Designing a minibinder for a DjlA N-terminal domain protein

How can one small protein cover exposed hydrophobic side chains while also satisfying the charged groups beside them? That is the problem posed by this site on a bacterial co-chaperone DjlA N-terminal domain-containing protein, where a cluster of glutamates lies next to leucine, isoleucine and phenylalanine.

Target sequence: MYLNLLNKDEQQNFLELARYSMGVNGEHKKEEEEILLGYKFECQLIEYKANRQDEIEKIIKILGASSKKVKKIILIEILGIFQADGEICNKETEFLNKLSQEFNIEEYEVKRIKRWVEAMKDIVQEGYELISK

Starting binder, 76 residues: NDVLDEVLEYLAERFREVRDNERALFRLLHPMNGMSSYLRHQMRDAAGAGDEAGYNRLERQYREVQELIAEVKDAL

Modelled complex:
């Protein structure tokens, strides 16, 4: 949604983070692959392969040094992955809390972001139900 | 481009797998629309560079993703 506001290095690091985030609960879901594919198109990085997964802690620190705007965009988009097919699990919540701490984003702002992402999902779902009738 | 053709094949297979699942169809529109937008940008760049072969290849891929999008919308 907002990934075109990131520079190219931020986009590549985000795609590494997104790939890592898909695996935090021990599952690999097709719905999450579809979201990641959309992210790659938005970033114009279709051929990018996540090859720095063993450096994820370094990548998180690099992204954490970004502007607050960039860090909020990253949190929004990672939440989109976690909510792809339903409820966010405990391991995904734990990872989000780690990211928020590394990004120095205060709890009230994280809660606001979570509420917004949930509201967007609900509004879109309601729209689908309206046109399906 | 081999990568874009692989993506088209993947999306077509996913559509066939989920054609009776309305939520899954709506989710498929996201990467399909992303691909459509990406191809429009690539076609513009190819035209500006005078790359006729690249433009024609991208235009074919653009038509294919537009057809997939239309099929998804018809299934909804």
């Amino acid at each position: 949604m907002y990934l075109n506001l990131l520079n190219k290095d931020e986009q590549q690091n985000f795609l590494e983070l997104a790939r890592y985030s898909m695996g935090v609960n021990g599952e690999h879901k097709k719905e999450e692959e579809e979201i990641l594919l959309g992210y790659k198109f938005e970033c114009q990085l279709i051929e990018y392969k996540a090859n720095r997964q063993d450096e994820i802690e370094k990548i998180i620190k690099i992204l954490g040094a970004s502007s607050k705007k960039v860090k909020k965009i990253i949190l929004i988009e990672i939440l989109g992955i976690f909510q792809a097919d339903g409820e966010i699990c405990n391991k995904e919540t734990e990872f989000l809390n780690k990211l928020s701490q590394e990004f120095n984003i205060e709890e009230y702002e994280v809660k606001r972001i979570k509420r917004w992402v949930e509201a967007m999902k609900d509004i879109v779902q309601e729209g689908y139900e309206l046109i399906s009738k | 481009n081999d990568v874009l053709d692989e993506v088209l094949e993947y999306l077509a297979e996913r559509f066939r797998e989920v054609r009776d699942n309305e939520r899954a169809l709506f989710r498929l529109l996201h990467p399909m629309n992303g691909m459509s937008s990406y191809l429009r940008h690539q076609m513009r760049d190819a035209a500006g560079a005078g790359d006729e072969a690249g433009y024609n290849r991208l235009e074919r891929q653009y038509r294919e993703v537009q057809e997939l999008i239309a099929e998804v919308k018809d299934a909804l």

Binder helices 1 and 2 lie across the target's acidic Glu31, Glu33 and Glu34 and its hydrophobic Leu37, Phe41 and Ile46. Helix 2 also reaches another target helix around Tyr128. All structures and outcomes here are computed, and only experiments could confirm them. Each step mutates the binder and is compared with the baseline, the best design so far.

Step 1. How does predicted affinity change with H41N, which replaces a helix 2 histidine that only grazes target Gln44? Prediction: It holds steady, and the baseline stays. Asparagine grazes Gln44 too, so one marginal polar contact seems as good as the other.

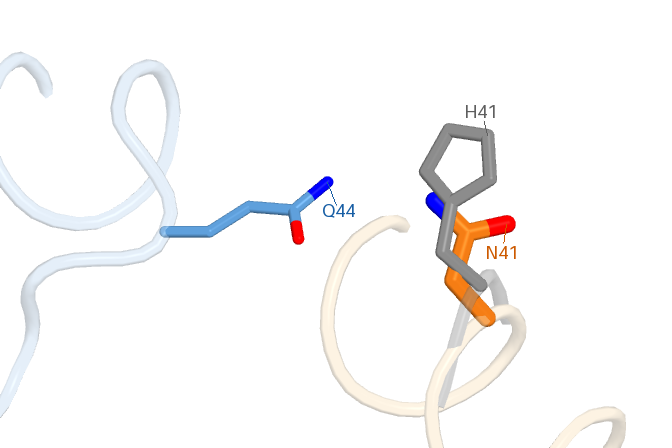
H41N beside target Gln44, with the old side chain gray, the new one orange and target residues blue. In every panel, a dashed line is a polar contact in that particular model; the text goes by what most predictions agree on, which may be fewer bonds.

Step 2. The binder's terminal Asn1 brushes target Glu47. Does N1S disrupt association with the target? Prediction: No, association is essentially unaffected, and the mutation is not kept. Serine finds no lasting contact, suggesting that the original one contributes little.

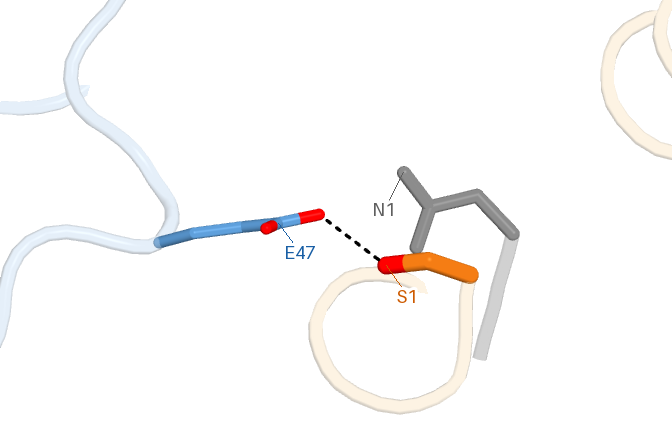
N1S near target Glu47.

Step 3. Phe26, on binder helix 2, rests against target Tyr128 and Ile131. Does F26S improve binding, or is it a liability? Prediction: Neither; it's neutral, and Phe26 stays. Serine gives up Ile131 but still meets Tyr128, so the large ring apparently adds little here.

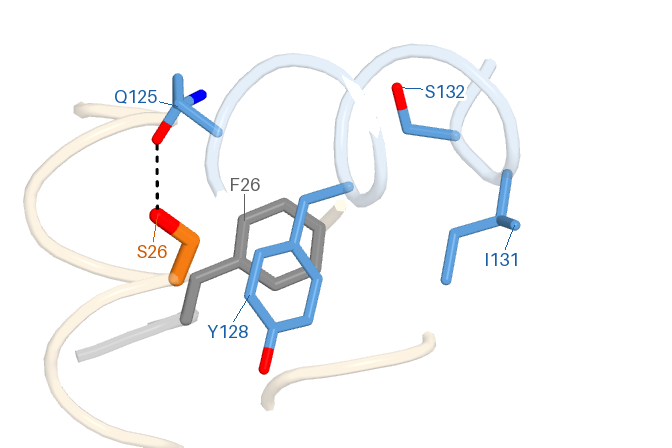
F26S with target Gln125, Tyr128, Ile131 and Ser132.

Step 4. Pro31 sits within binder helix 2, against target Leu37. If we introduce P31V, should we expect the binder to improve? Prediction: Yes, improvement is expected, and P31V joins the baseline. Valine contacts target Glu34 and Phe41, while binder Tyr10 gains packing against that glutamate and binder Arg27 forms a salt bridge to it. Proline lacks the backbone NH that a helix uses for hydrogen bonding, so valine may both steady the helix and fit the surface better.

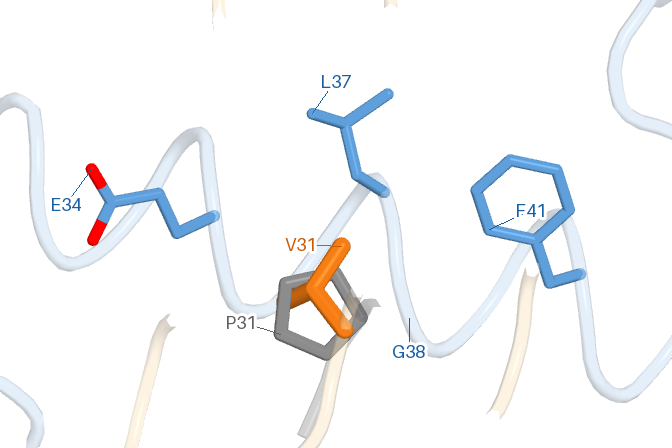
P31V among target Glu34, Leu37, Gly38 and Phe41.

Step 5. On binder helix 2, Gly34 skims target Phe41 and Met35 leans on it. Can the G34N+M35V variant out-bind the baseline? Prediction: No, it falls far short and is dropped. Asn34 lightly touches target Gly38 and Phe41, and Val35 still meets the ring. However, binder Arg27 loses its packing with target Glu31 and its salt bridge to Glu34, and binder Leu28 leaves Glu34. Either mutation could be shifting the helix.

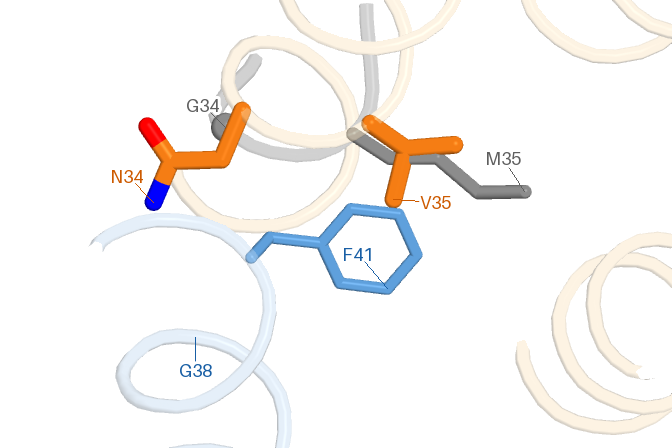
G34N+M35V opposite target Gly38 and Phe41.

Step 6. On binder helix 1, Val3 contacts target Ile46 and Glu47, and Val7 contacts target Leu37 and Phe41. What does V3L+V7Y do to predicted affinity? Prediction: It stays about level, so both valines remain. The larger residues keep those partners, and Tyr7 hydrogen bonds to the backbone of Ile46. Binder Leu11 and Arg14 gain packing too, but binder Leu4 loses Phe41, and the changes may cancel.

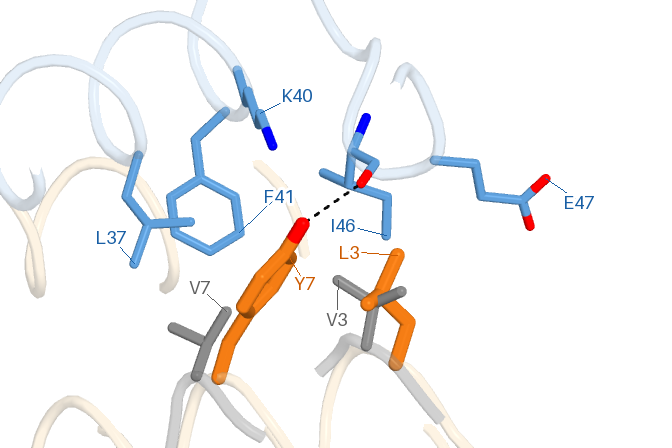
V3L+V7Y with target Leu37, Lys40, Phe41, Ile46 and Glu47.

Step 7. Tyr10 on binder helix 1 lies against target Glu34 and Leu37, hydrogen bonding to the former, while Glu22 on helix 2 hydrogen bonds to target Ser132. Does Y10F+E22M disrupt association? Prediction: No, association is promoted, and both mutations are carried forward. Phe10 covers target Glu33, Glu34 and Leu37, Met22 settles against target Tyr128 and Ser132, and binder Arg14 gains a salt bridge to target Glu31. Nonpolar packing may be worth more than the two hydrogen bonds, for which water competes, though neither mutation can be credited alone.

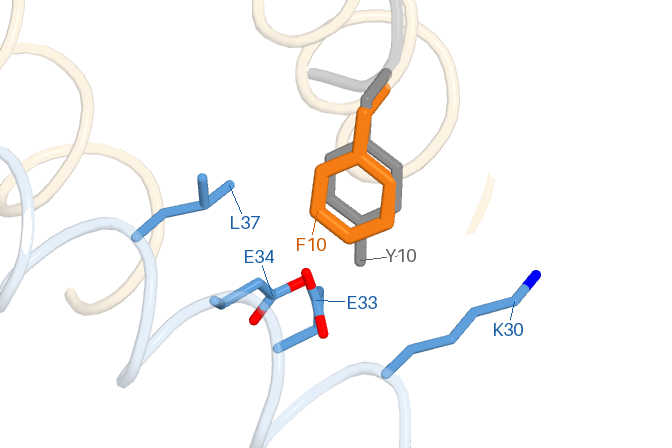
Y10F with target Lys30, Glu33, Glu34 and Leu37.

Step 8. Binder His41 still makes only glancing contact with target Gln44. Does H41K help binding or hinder it? Prediction: Neither, and the baseline is unchanged. Lysine lies more fully against Gln44, but extra contact at this edge seems to count for little.

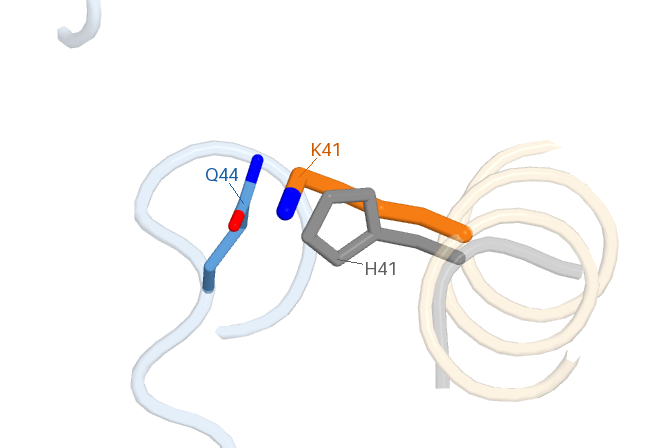
H41K beside target Gln44.

Step 9. Glu17 on binder helix 1 forms a salt bridge with target Lys30, and Tyr38 on helix 2 spans target Phe41, Gln44 and Ile46. Should we expect E17D+Y38E to improve the binder? Prediction: No, expect a decline; the pair is set aside. Asp17 keeps its salt bridge, but Glu38 retains only Phe41, and binder Arg14 loses its bridge to target Glu31. Trading a ring for a charge beside hydrophobic residues is the likelier cause, although it is not tested alone.

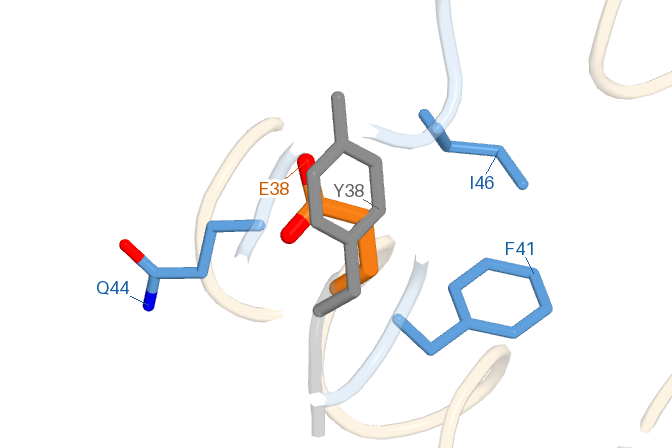
Y38E with target Phe41, Gln44 and Ile46.

Step 10. With binder Phe10 covering target Glu33, Glu34 and Leu37, can the F10K variant out-bind the baseline? Prediction: No, it falls short, and Phe10 stays. Lysine makes no stable contact despite the nearby acids, and the bridge from binder Arg14 to target Glu31 disappears. This position appears to need a ring lying over leucine and the glutamates' carbon chains more than an opposite charge.

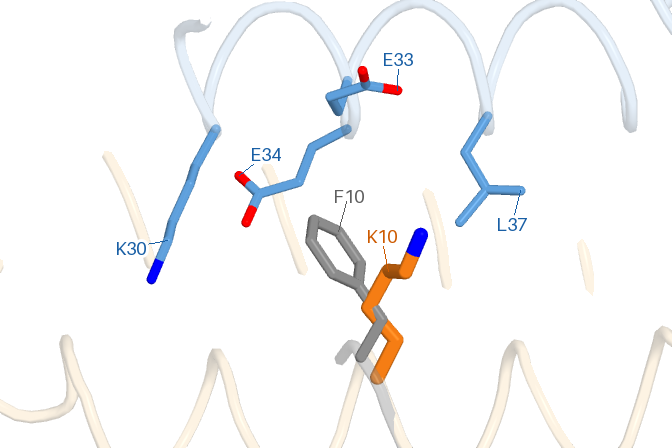
F10K with target Lys30, Glu33, Glu34 and Leu37.

Step 11. On binder helix 2, Arg27 lies along target Glu31, Glu34 and Ile35, with a salt bridge to Glu34, and Gly34 skims target Phe41. How does predicted affinity respond to R27N+G34Y? Prediction: It falls, and neither mutation is kept. Asn27 scarcely reaches Glu34, Tyr34 meets target Glu42, and binder Val31 loses Phe41. The missing charge pair, the added bulk or both may be responsible.

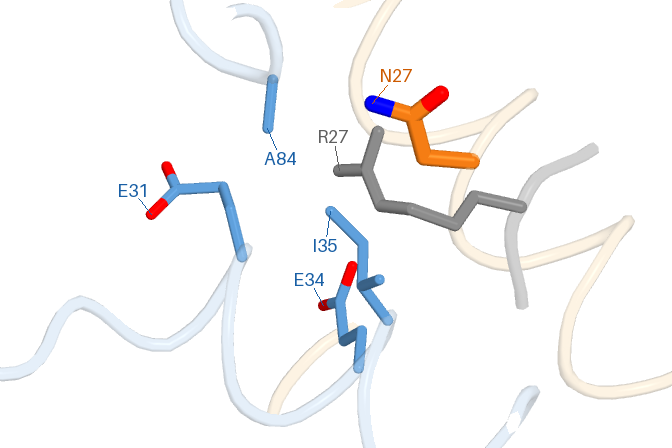
R27N with target Glu31, Glu34, Ile35 and Ala84.

Step 12. Binder Phe10 and Arg27 both contact the target's glutamate cluster, along with Leu37 and Ile35 respectively. Does F10N+R27M disrupt association? Prediction: Yes, severely, so the baseline stands. Asn10 has no steady partner, and Met27 keeps only Ile35. Binder Val3 and Leu4 also part from target Ile46, suggesting that losses at the acidic patch spread along helix 1.

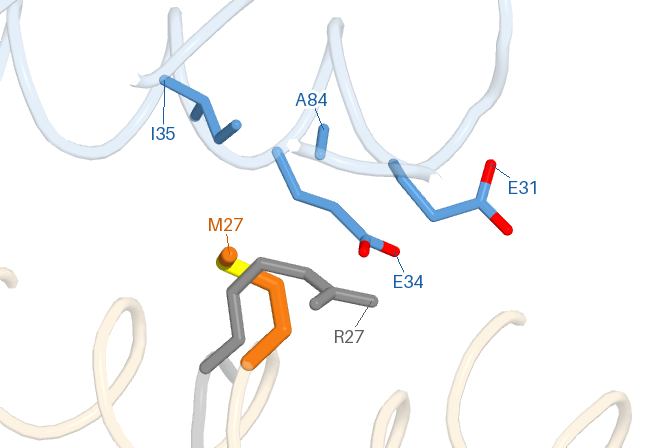
R27M with target Glu31, Glu34, Ile35 and Ala84.

Step 13. Binder Met35 leans on target Phe41. Does M35Y improve binding, or is it a liability? Prediction: It's a large liability, and methionine stays. Tyrosine still touches Phe41, but binder Leu4, Met22 and Arg27 lose packing with target Phe41, Tyr128 and Glu34, respectively. A flexible, unbranched chain probably fits where a rigid ring does not, which would also be consistent with the valine result in step 5.

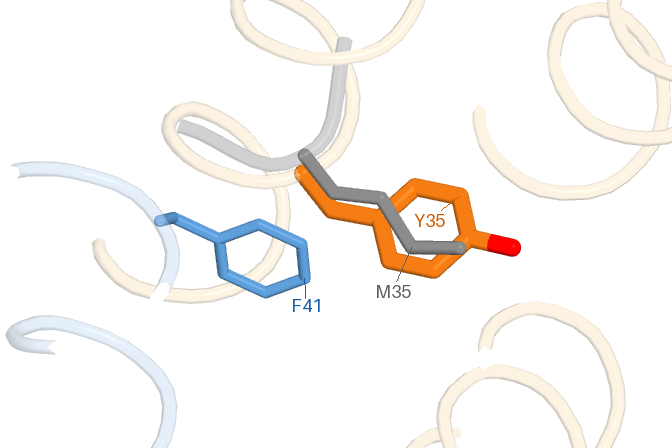
M35Y against target Phe41.

Step 14. Binder Val7 now contacts target Leu37, Phe41 and Ile46, while binder His41 grazes target Gln44. If we introduce V7L+H41R, should the binder improve? Prediction: No, expect a steep decline; both are discarded. Arg41 hydrogen bonds to Gln44, but Leu7 keeps only Leu37, and binder Leu4 loses Phe41 and Ile46. Since other mutations at position 41 are neutral, suspicion falls on Leu7. Its shape may matter more than its size, given that tyrosine is tolerated in step 6.

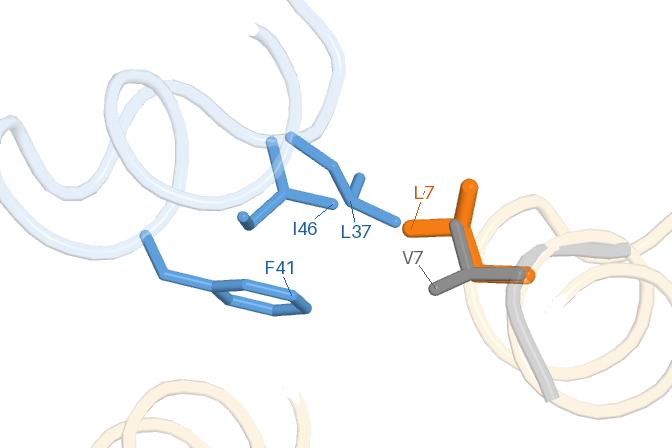
V7L with target Leu37, Phe41 and Ile46.

Step 15. Glu13 on binder helix 1 has no regular target partner, whereas Leu28 on helix 2 rests on target Glu34. Can E13D+L28Y out-bind the baseline? Prediction: No, it falls short and is not adopted. Asp13 stays out of contact, Tyr28 hardly meets Glu34, and binder Arg27 loses packing against that glutamate. The ring may be too bulky for leucine's place, though aspartate could also weaken helix 1.

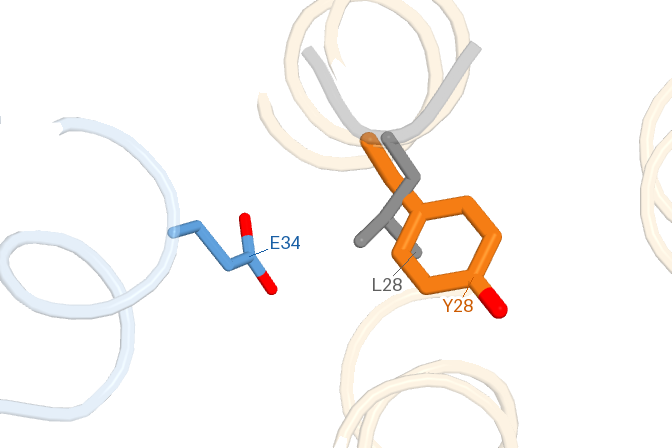
L28Y near target Glu34.

Step 16. Binder Leu28 contacts target Glu34, and binder Tyr38 covers target Phe41, Gln44 and Ile46. What happens to predicted affinity with L28R+Y38W? Prediction: It falls sharply, leaving the baseline in place. The binder can no longer be placed reliably on the target, so contacts cannot explain the loss or assign it to either mutation.

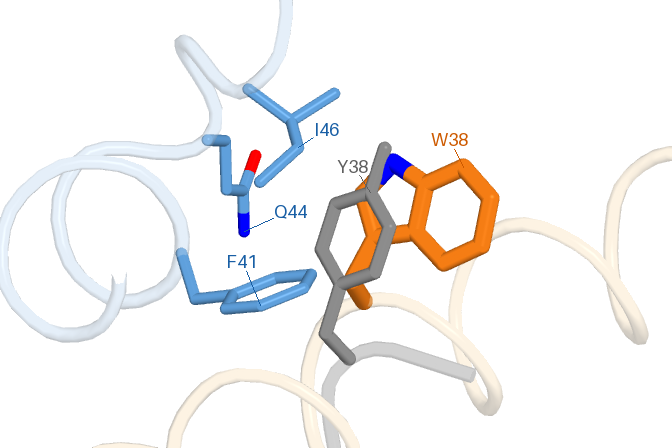
Y38W with target Phe41, Gln44 and Ile46.

Step 17. On binder helix 2, Phe26 touches target Tyr128 and Ile131, while Gln42 makes no lasting contact. Does F26I+Q42R disrupt association? Prediction: No, association is promoted, and the pair enters the baseline. Ile26 sits against target Gln125 and Tyr128, binder Met22 reaches target Glu129, and binder Arg23 gains packing with target Lys121 and a salt bridge to Asp122. Isoleucine may let its neighbors settle onto this target helix. Arg42 has no steady partner, but its charge could suit the acidic target, so the credit cannot be divided.

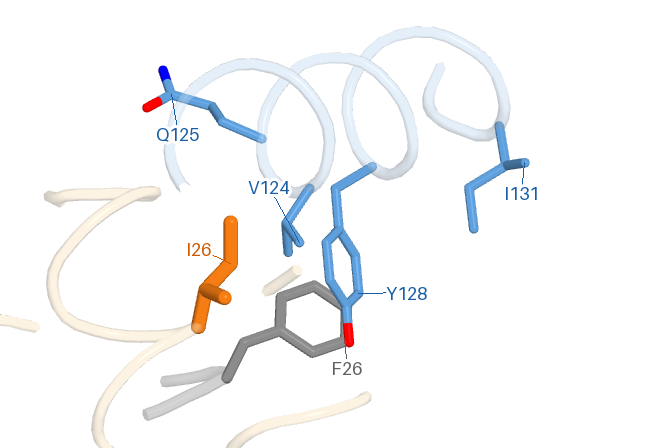
F26I with target Val124, Gln125, Tyr128 and Ile131.

Step 18. Binder Ile26 lies against target Gln125 and Tyr128, with binder Arg42 out of contact. Is I26R+R42A an asset to binding or a liability? Prediction: It's a liability and is not kept. Arg26 hydrogen bonds to Gln125 and still meets Tyr128, but the contacts just gained by binder Met22 and Arg23 vanish. A long, charged chain may unsettle those neighbors, though removing Arg42 could also contribute.

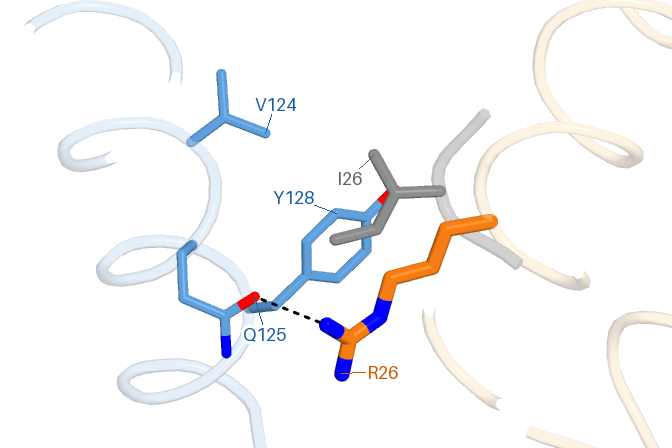
I26R with target Val124, Gln125 and Tyr128.

Step 19. Binder Val31 fits against target Glu34, Gly38 and Phe41, and binder Gly34 skims that same ring. Should we expect V31H+G34A to improve the binder? Prediction: No, expect a large decline, so the baseline holds. His31 exchanges Phe41 for target Ile35, Ala34 only brushes Gly38 and Phe41, and binder Arg27 loses packing with Glu34. The two helices probably approach too closely here for one or both of the larger residues.

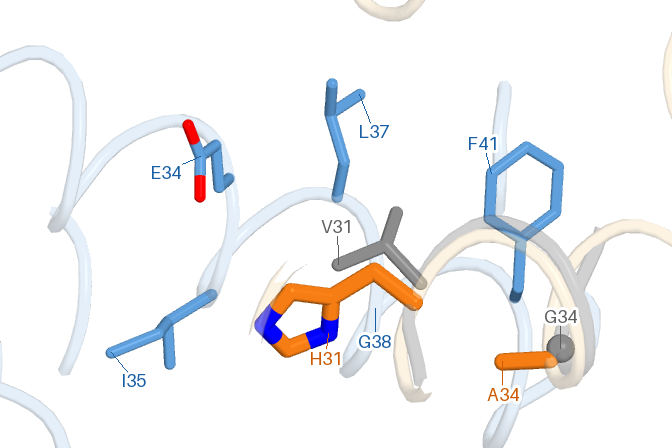
V31H+G34A with target Glu34, Ile35, Leu37, Gly38 and Phe41.

The best design overall comes from step 17. It carries Y10F+E22M+F26I+P31V+Q42R and is predicted to bind far better than the starting design, with a confidently modelled interface.

Final sequence: NDVLDEVLEFLAERFREVRDNMRALIRLLHVMNGMSSYLRHRMRDAAGAGDEAGYNRLERQYREVQELIAEVKDAL

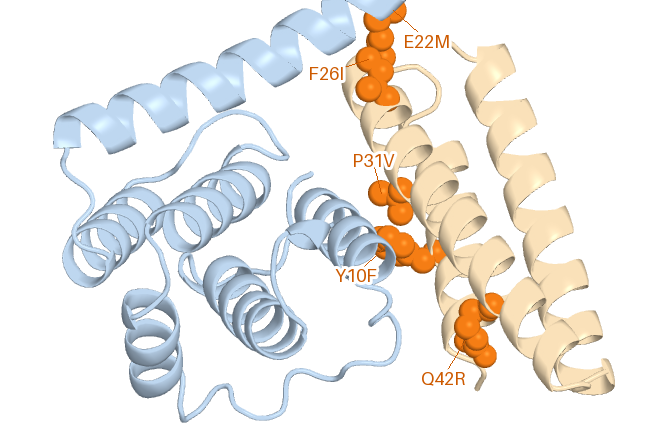
The final complex, with the target pale blue, the binder pale orange and the side chains that differ from the start as orange spheres.

What does this target want from a binder? Around target Leu37, Phe41 and Ile46, the predictions favor closely fitted, largely nonpolar side chains: the binder's Leu4 and Val7, a ring at 10, a compact valine at 31, a flexible methionine at 35 and tyrosine at 38. At the acidic patch, they favor binder Arg14 and Arg27 for salt bridges, with Leu28 packed alongside. Near target Tyr128, the favored design has Met22 and Ile26, with binder Arg23 reaching target Asp122. Binder positions 1 and 41 seem to offer little.

The predictions argue against lysine at binder position 10 and tyrosine at 35. From paired mutations, and so less certainly, they also discourage leucine at 7, asparagine at 10, arginine at 26, histidine at 31, and replacing Arg27, Leu28, Gly34 or Tyr38. A new hydrogen bond or a nearby opposite charge is no assurance of better predicted binding, especially when it comes at the cost of neighboring contacts.